# Minibinder design against S100-B

The binder covers a mostly helical surface of S100-B, a calcium-binding protein, here from percomorph fish. This surface mixes nonpolar and polar side chains and takes in neighbouring loops rich in acidic residues.

Target sequence: MTMTDLETSMATIIAVFRKYSEREGDKHKLKKSELKDLLNDELPDLMGHVKDQSTLDGLMESLDTDGDAECDFQEFMTFVSMVTVCCHDFFEHEDE

Starting binder, 63 residues: SKAMEIIIIMVLKEIAFLYEARKIARKGRKEGKSADDVIKELAKLLKTHLKTMRKLRKELEAQ

Predicted structure:
């Protein structure tokens, strides 16, 4: 049985999250260092557009809402959804 | 029920959040904003949204 491209993509998103969340501490959440590694290693195209360190700091702060440096999977998926929607719009160059 | 009302609010807020994010990205592209400026706006929106959703999730769990 072969998974569809969409099913594969969803499984990959889950696997990527776990790859970083399972390193230390609560294995179901991303701490600040794990989130930073994930962004740099898995989203290099997005991070390559970030020229200003204060931009990166702001993004990290938004995902670390209470200062405990932990981002759960639901919050990660909200971030991924936002990025995907914005990328889709950019790629299409629509005149809406 | 109270739980259903909270769920409906959460769904509507998620939809509105994604709409606003797309709007920020489109406006930034039309106005020639740098990627840094657009990402800073999106980060601010994301932070506020995540705080709201955590609060609603806690209210739902209390039902």
């Amino acid at each position: 049985m072969t998974m569809t491209d969409l099913e594969t993509s969803m499984a990959t998103i889950i696997a990527v999250f776990r790859k970083y969340s399972e390193r230390e501490g609560d294995k179901h959440k991303l701490k600040k260092s794990e989130l930073k590694d994930l962004l740099n290693d898995e989203l290099p195209d997005l991070m390559g557009h970030v020229k200003d360190q204060s931009t990166l700091d702001g993004l990290m702060e938004s995902l670390d809402t209470d200062g405990d440096a932990e981002c759960d999977f639901q919050e990660f998926m909200t971030f991924v959804s936002m990025v995907t929607v914005c990328c889709h719009d950019f790629f299409e160059h629509e005149d809406e | 029920s109270k739980a259903m009302e909270i769920i409906i609010i959460m769904v509507l807020k998620e939809i509105a959040f994604l709409y606003e994010a797309r709007k920020i990205a489109r406006k930034g592209r039309k106005e020639g904003k740098s990627a840094d400026d657009v990402i800073k706006e999106l980060a601010k929106l994301l932070k506020t949204h995540l705080k709201t959703m955590r609060k609603l999730r806690k209210e739902l769990e209390a039902q």

Each candidate is made by mutating the template, meaning the best design so far, and is compared with it. All structures and outcomes come from computation, and none is measured in an experiment. Mutated positions always belong to the binder.

1. For binding to the target, A to Y at position 43 is predicted to be harmful. The mutation puts a large aromatic ring in place of a methyl group on helix 2. Neither design can be placed reliably on the target, so contacts offer no explanation. The starting design remains the template.

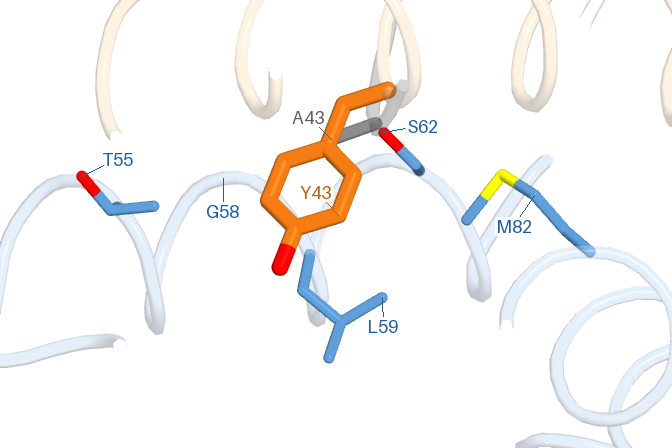
A to Y at position 43, with the old side chain gray, the new one orange, and target T55, G58, L59, S62 and M82 blue. In every panel, a dashed line is a polar contact in that particular model; some don't hold up in repeat predictions, and the text doesn't count them.

2. L to K at position 12 and Y to E at position 19 move predicted binding up, and this candidate becomes the template. The binder now takes a defined position, although neither new helix 1 residue holds a contact with the target. Charges in place of hydrophobic groups may help define which face points to solvent, but the two mutations cannot be judged separately.

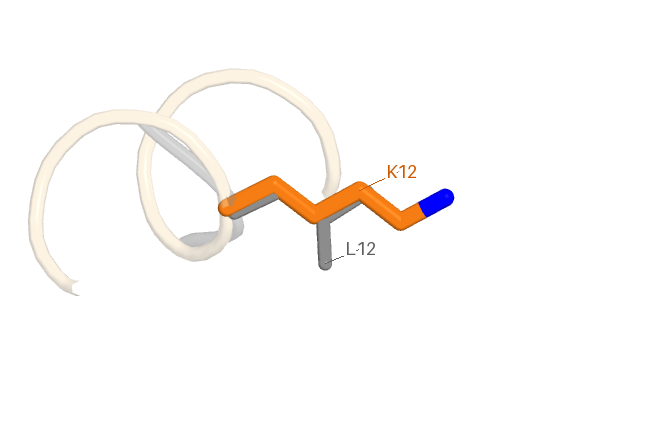
L to K at position 12, with no target residue near enough to draw.

3. K to L at position 12, A to V at position 21, K to R at position 27 and M to Q at position 53 are together a predicted setback. V21 keeps alanine's contact with target M82 and adds V85, while binder R22 loses its salt bridge to target D89. The other three positions have no lasting target contact before or after. No single mutation can be blamed, and the set is dropped.

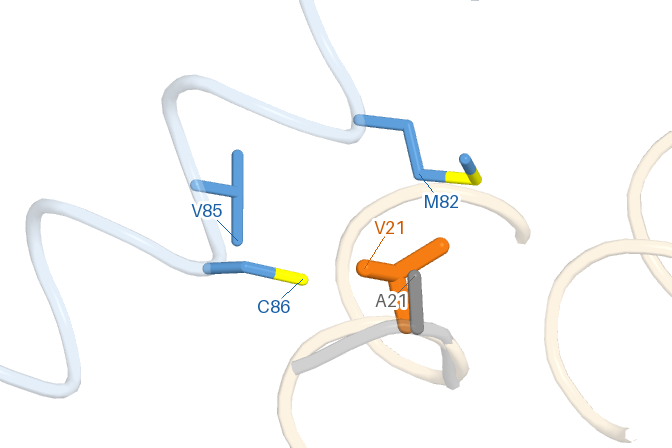
A to V at position 21, with target M82, V85 and C86.

4. For binding to the target, A to V at position 21 alone is predicted to be beneficial, and it is kept. On helix 1, valine spans target M82 and V85 where alanine reaches only M82, which suggests a better-filled nonpolar patch. Binder E14 gains a hydrogen bond to target T78, and binder A25 and R26 settle against target D89 as R22 lets go. The loss in candidate 3 therefore seems to come from among its other mutations.

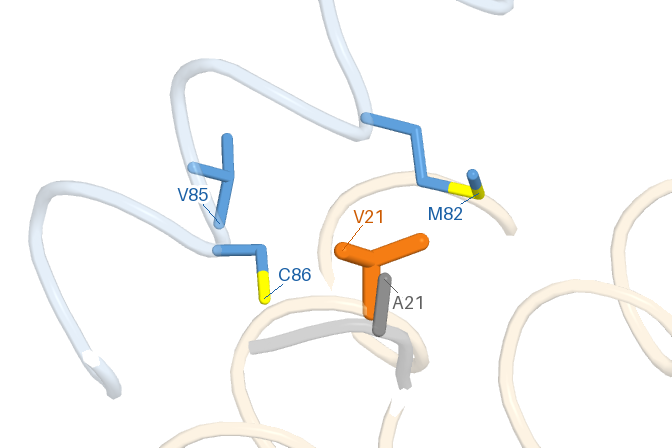
A to V at position 21, beside target M82, V85 and C86.

5. L to Y at position 46 raises predicted binding and joins the template. On helix 2, leucine lies against target S62, L63 and M82. Tyrosine instead meets target T78, F79 and M82 and hydrogen bonds to the backbone of E75, so a ring with a polar tip appears to suit this site. Binder R54 trades a salt bridge with target D66 for a hydrogen bond to the target's L63 backbone, and binder I39 reaches target L59.

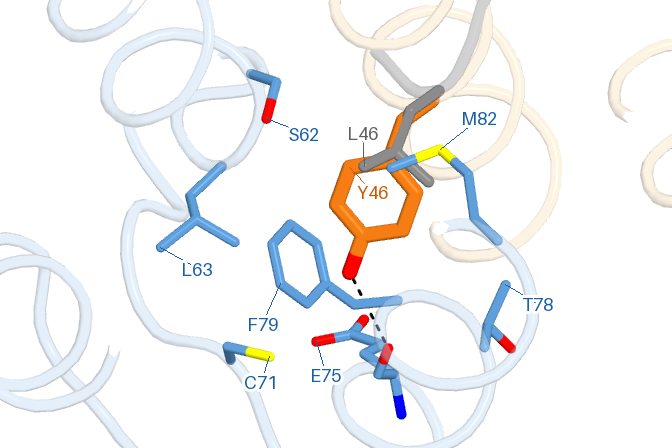
L to Y at position 46, among target S62, L63, E75, T78, F79 and M82.

6. R to T at position 57 is expected to be a large setback. Arginine on helix 2 forms salt bridges with target D72 and E75, whereas threonine holds no contact. A short, neutral side chain presumably lacks both the reach and the charge for this acidic patch. The template keeps R57.

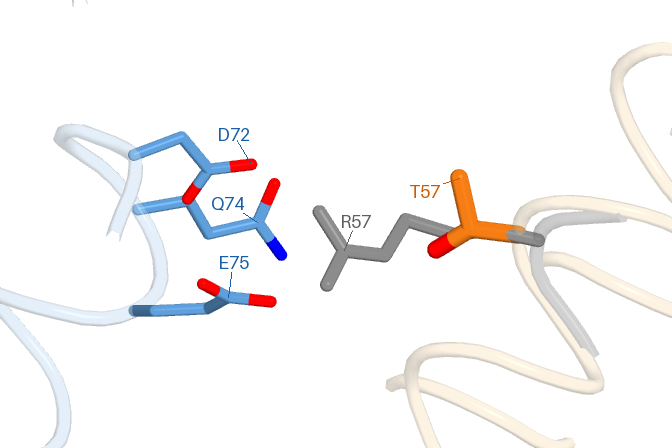
R to T at position 57, with target D72, Q74 and E75.

7. For binding to the target, I to T at position 8 is predicted to be inconsequential. Neither residue at this helix 1 position engages the target, which may be why a polar replacement is tolerated. The template is unchanged.

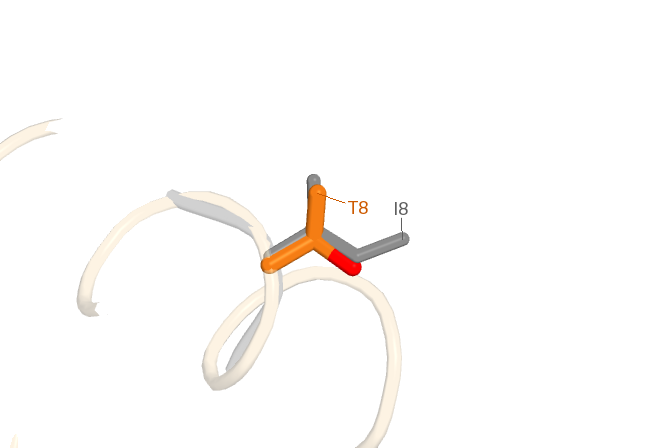
I to T at position 8, with no target residue within drawing range.

8. R to H at position 26 lowers predicted binding relative to the template. Arginine on helix 1 rests against target D89 and forms a salt bridge with it, while histidine only grazes it. The shorter, mostly uncharged ring probably cannot replace that pairing, even with a new hydrogen bond from binder R29 to the D89 backbone. R26 stays.

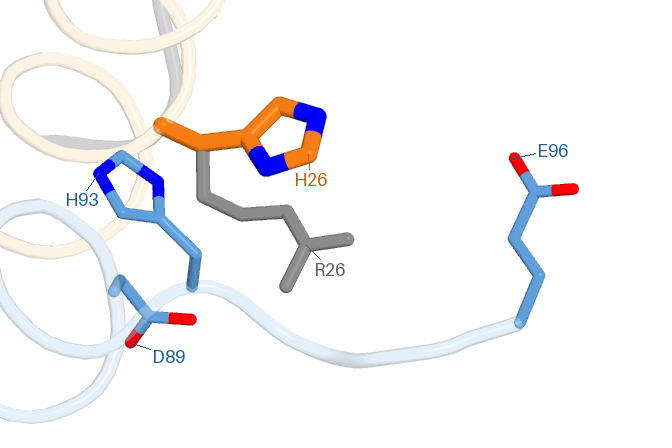
R to H at position 26, with target D89, H93 and E96.

9. G to A at position 28 with L to I at position 42 is a large predicted setback. A28 on helix 1 meets target F90 more fully than glycine does, and I42 on helix 2 retains leucine's partners, target M82 and C86. Farther away, binder I39 leaves target L59, and binder R54 loses hydrogen bonds to the target backbone at L63 and D68. Either mutation might shift how the helices sit, and neither is kept.

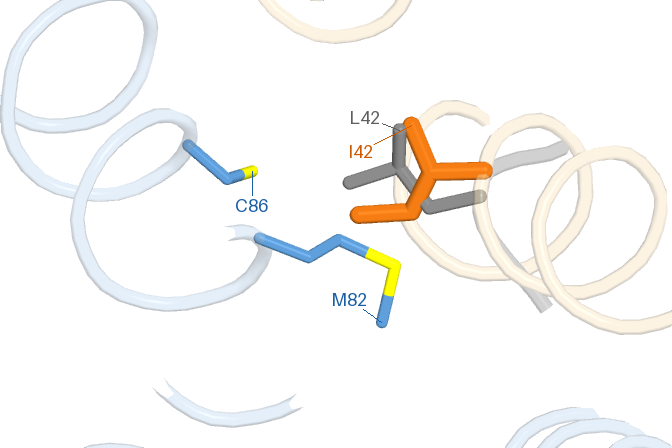
L to I at position 42, with target M82 and C86.

10. For binding to the target, T to S at position 48 is computed to make little difference. The mutation removes a methyl group from helix 2 and preserves the hydroxyl, at a position with no persistent target contact in either form. The template stays as it is.

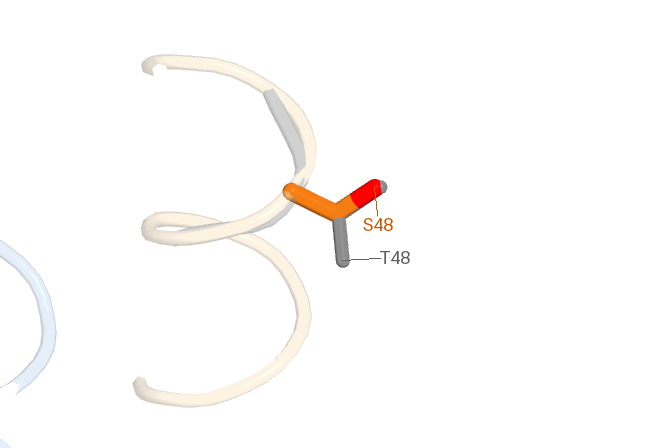
T to S at position 48, with no target residue close enough to show.

11. V to F at position 21 sends predicted binding far below the template's. Valine fits against target M82 and V85, but with phenylalanine the binder no longer has a dependable placement. Taken with the alanine result, this suggests a space that rewards a medium side chain and cannot hold a ring. V21 is retained.

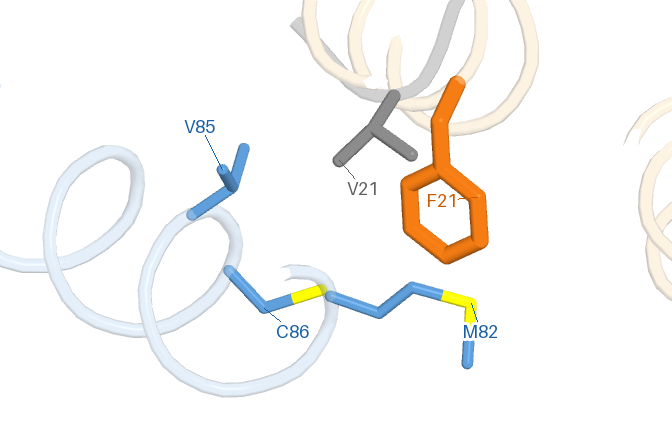
V to F at position 21, with target M82, V85 and C86.

12. I to T at positions 8 and 9, T to S at position 48 and M to Q at position 53 are together a predicted improvement, and all four enter the template. None of these positions, two on each helix, has a stable target contact before or after, so contacts do not explain the gain. A less hydrophobic binder surface may help. The mutations at 8 and 48 are each about neutral alone, but their roles in combination are unresolved.

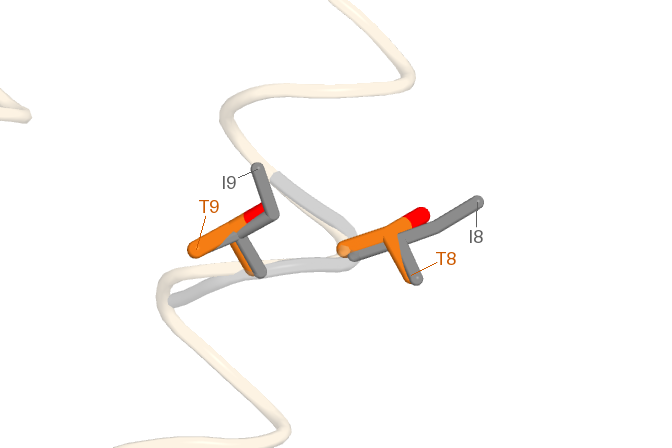
I to T at positions 8 and 9, with no target residue near enough to draw.

13. For binding to the target, Y to L at position 46 is predicted to be very harmful. Leucine returns to target S62 and L63 and keeps M82, giving up tyrosine's contacts with T78 and F79 and its hydrogen bond to the E75 backbone. Binder R54 again pairs with target D66 and releases the L63 backbone. This reversal supports the reading of candidate 5, and Y46 stays.

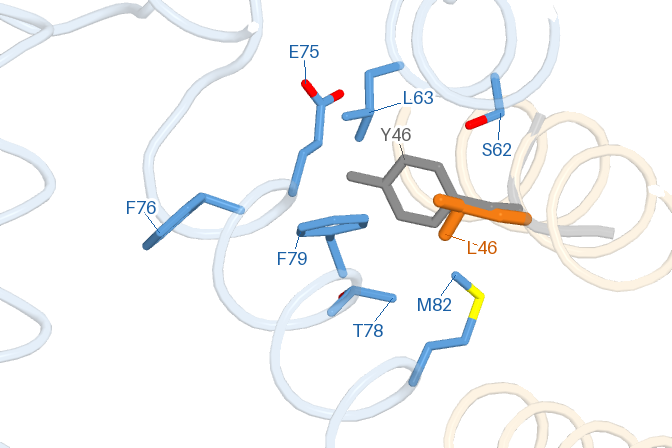
Y to L at position 46, among target S62, L63, E75, T78, F79 and M82.

14. E to A at position 14 brings predicted binding down. Glutamate on helix 1 hydrogen bonds to target T78, and alanine makes no lasting contact. Its methyl group cannot accept a bond from the threonine hydroxyl, which plausibly accounts for the loss. The template keeps E14.

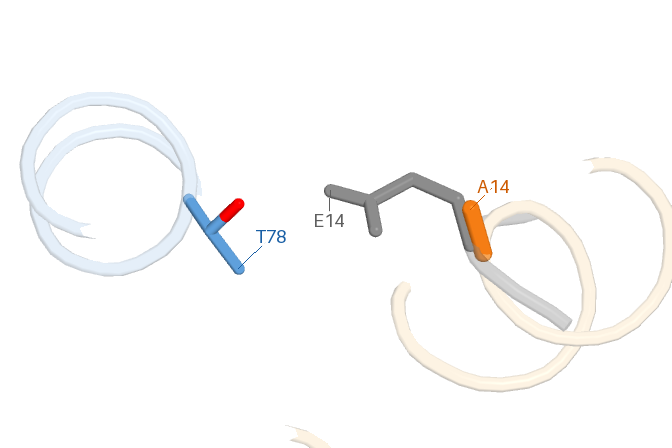
E to A at position 14, with target T78.

15. V to A at position 21 with Y to L at position 46 is expected to be a large setback. A21 retains target M82 but loses V85. Binder L46 touches target S62, L63, F79 and M82, but lacks tyrosine's hold on T78 and the E75 backbone. Binder E14 also loses target T78, and the return of binder R22 to target V85 and D89 apparently does not compensate. Both reversions are discarded.

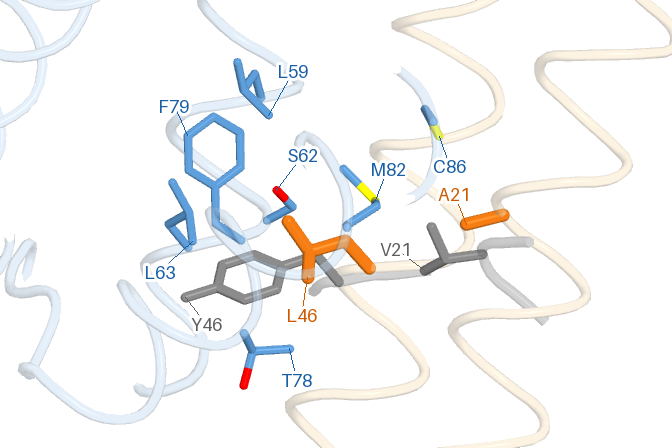
Y to L at position 46 and V to A at position 21, with target S62, L63, T78, F79 and M82.

16. For binding to the target, L to V at position 18, Y to L at position 46, L to A at position 50 and R to I at position 57 are together predicted to be very harmful. In the template, L18 lies against target S81, L50 against target L63 and E75, Y46 against target T78, F79 and M82, and R57 pairs with target D72 and E75. The candidate has no reliable placement. Positions 46 and 57 are already sensitive on their own, but the share of each mutation is unknown. None is kept.

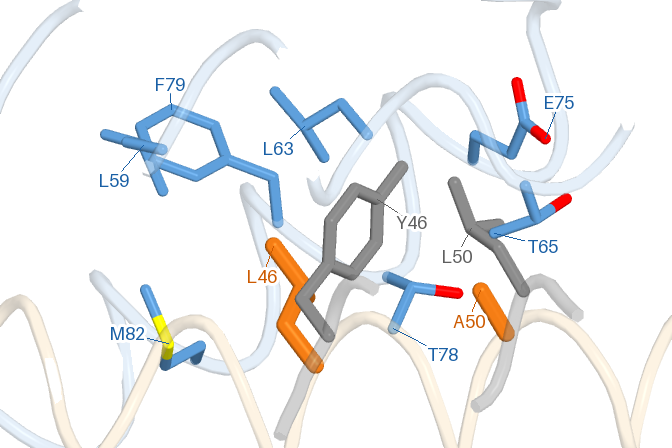
Y to L at position 46 and L to A at position 50, with target L63, E75, T78, F79 and M82.

17. K to N at position 33 and L to V at position 50 take predicted binding sharply down. Loop residue 33 only brushes target F90 in either form. On helix 2, V50 keeps target E75 but exchanges L63 for T65. Binder I39 and K40 lose their packing against target L59 and S54, and binder D36 comes near the like charge of target D52. The shorter valine may reseat the helix, though it is not tested alone. The template is unchanged.

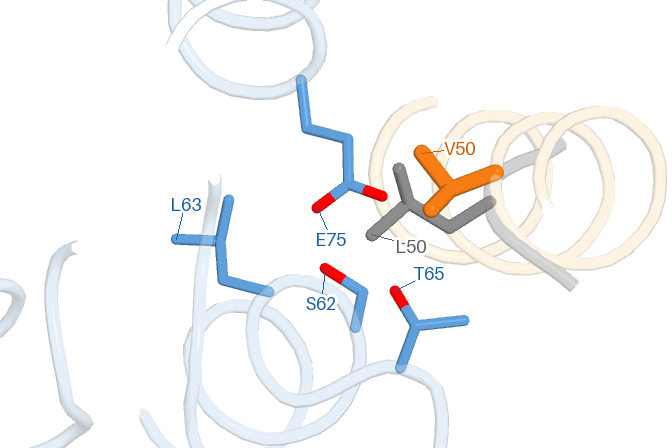
L to V at position 50, with target S62, L63, T65 and E75.

18. A to E at position 25 with D to W at position 36 is a large predicted setback, leaving the binder's position uncertain. In the template, A25 on helix 1 lies against target D89, where a glutamate could be repelled. D36 on helix 2 nestles against target V50, K51 and D52 and hydrogen bonds to T55 and the backbone of K51 and D52, a network that bulky tryptophan is unlikely to reproduce. Either mutation could be responsible, and both are dropped.

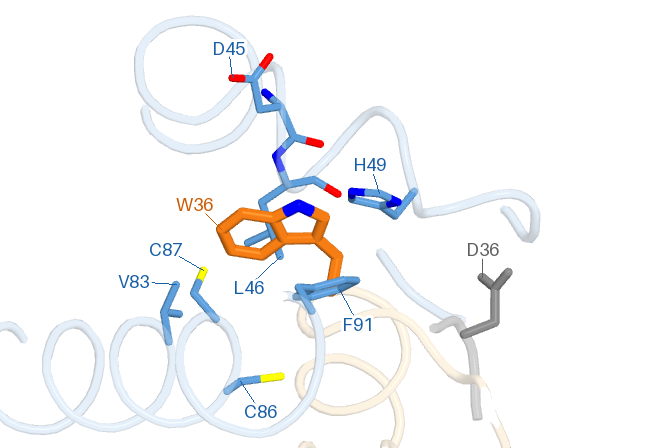
D to W at position 36, laid onto the earlier design's pose, with target D45, L46, H49, V83, C86, C87 and F91.

19. For binding to the target, V to I at position 38 is predicted to be very harmful. Valine on helix 2 rests against target F90, while isoleucine, despite being larger, holds no target contact. Binder D36 also comes close to the negative charge of target D52. The extra carbon may disturb a snug fit at this end of the helix, and V38 stays.

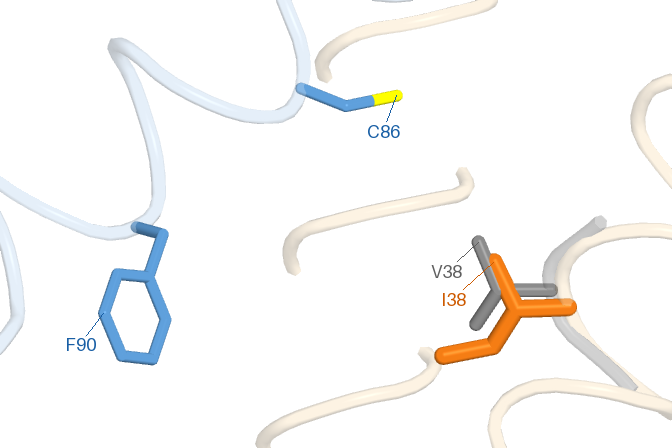
V to I at position 38, with target C86 and F90.

The best design overall is candidate 12, whose predicted binding is far better than the start's and whose interface is modelled with confidence. It carries the new residues T8, T9, K12, E19, V21, Y46, S48 and Q53.

Final binder: SKAMEIITTMVKKEIAFLEEVRKIARKGRKEGKSADDVIKELAKLYKSHLKTQRKLRKELEAQ

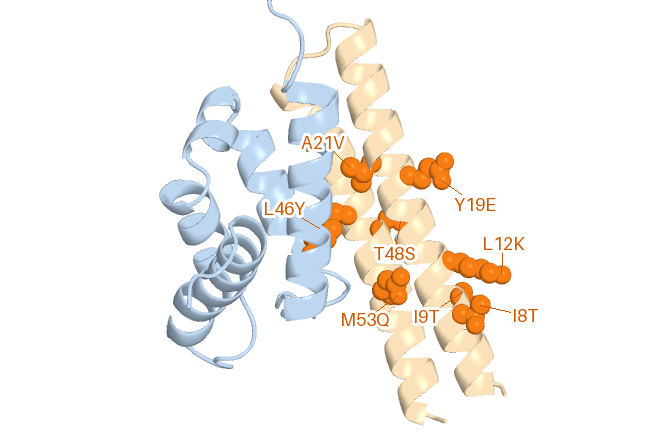
The whole final complex, with the target pale blue, the binder pale orange and the side chains that differ from the start as orange spheres.

The predictions favor a closely fitted nonpolar centre around target T78, F79, M82 and V85. Binder position 46 does better with tyrosine than leucine, probably because it combines ring packing with a backbone hydrogen bond. Position 21 prefers valine to both the smaller alanine and the larger phenylalanine, and position 38, against target F90, prefers valine to isoleucine. Binder F17, L42 and L50 add further packing, although F17 is untested and the leucines are changed only alongside other mutations.

Around that centre, the predictions favor long, positive side chains facing the target's acids: binder R57 for target D72 and E75, and binder R26 for target D89. Position 14 benefits from a hydrogen bond acceptor for target T78. Binder D36 and R54 grip the backbone of target loops in the model, though neither is mutated on its own.

The changes to avoid, on these predictions, are shortening or neutralizing the charged contact residues and adding bulk where a valine already fits. Positions away from the interface tolerate polar residues, and in combination appear to benefit from them.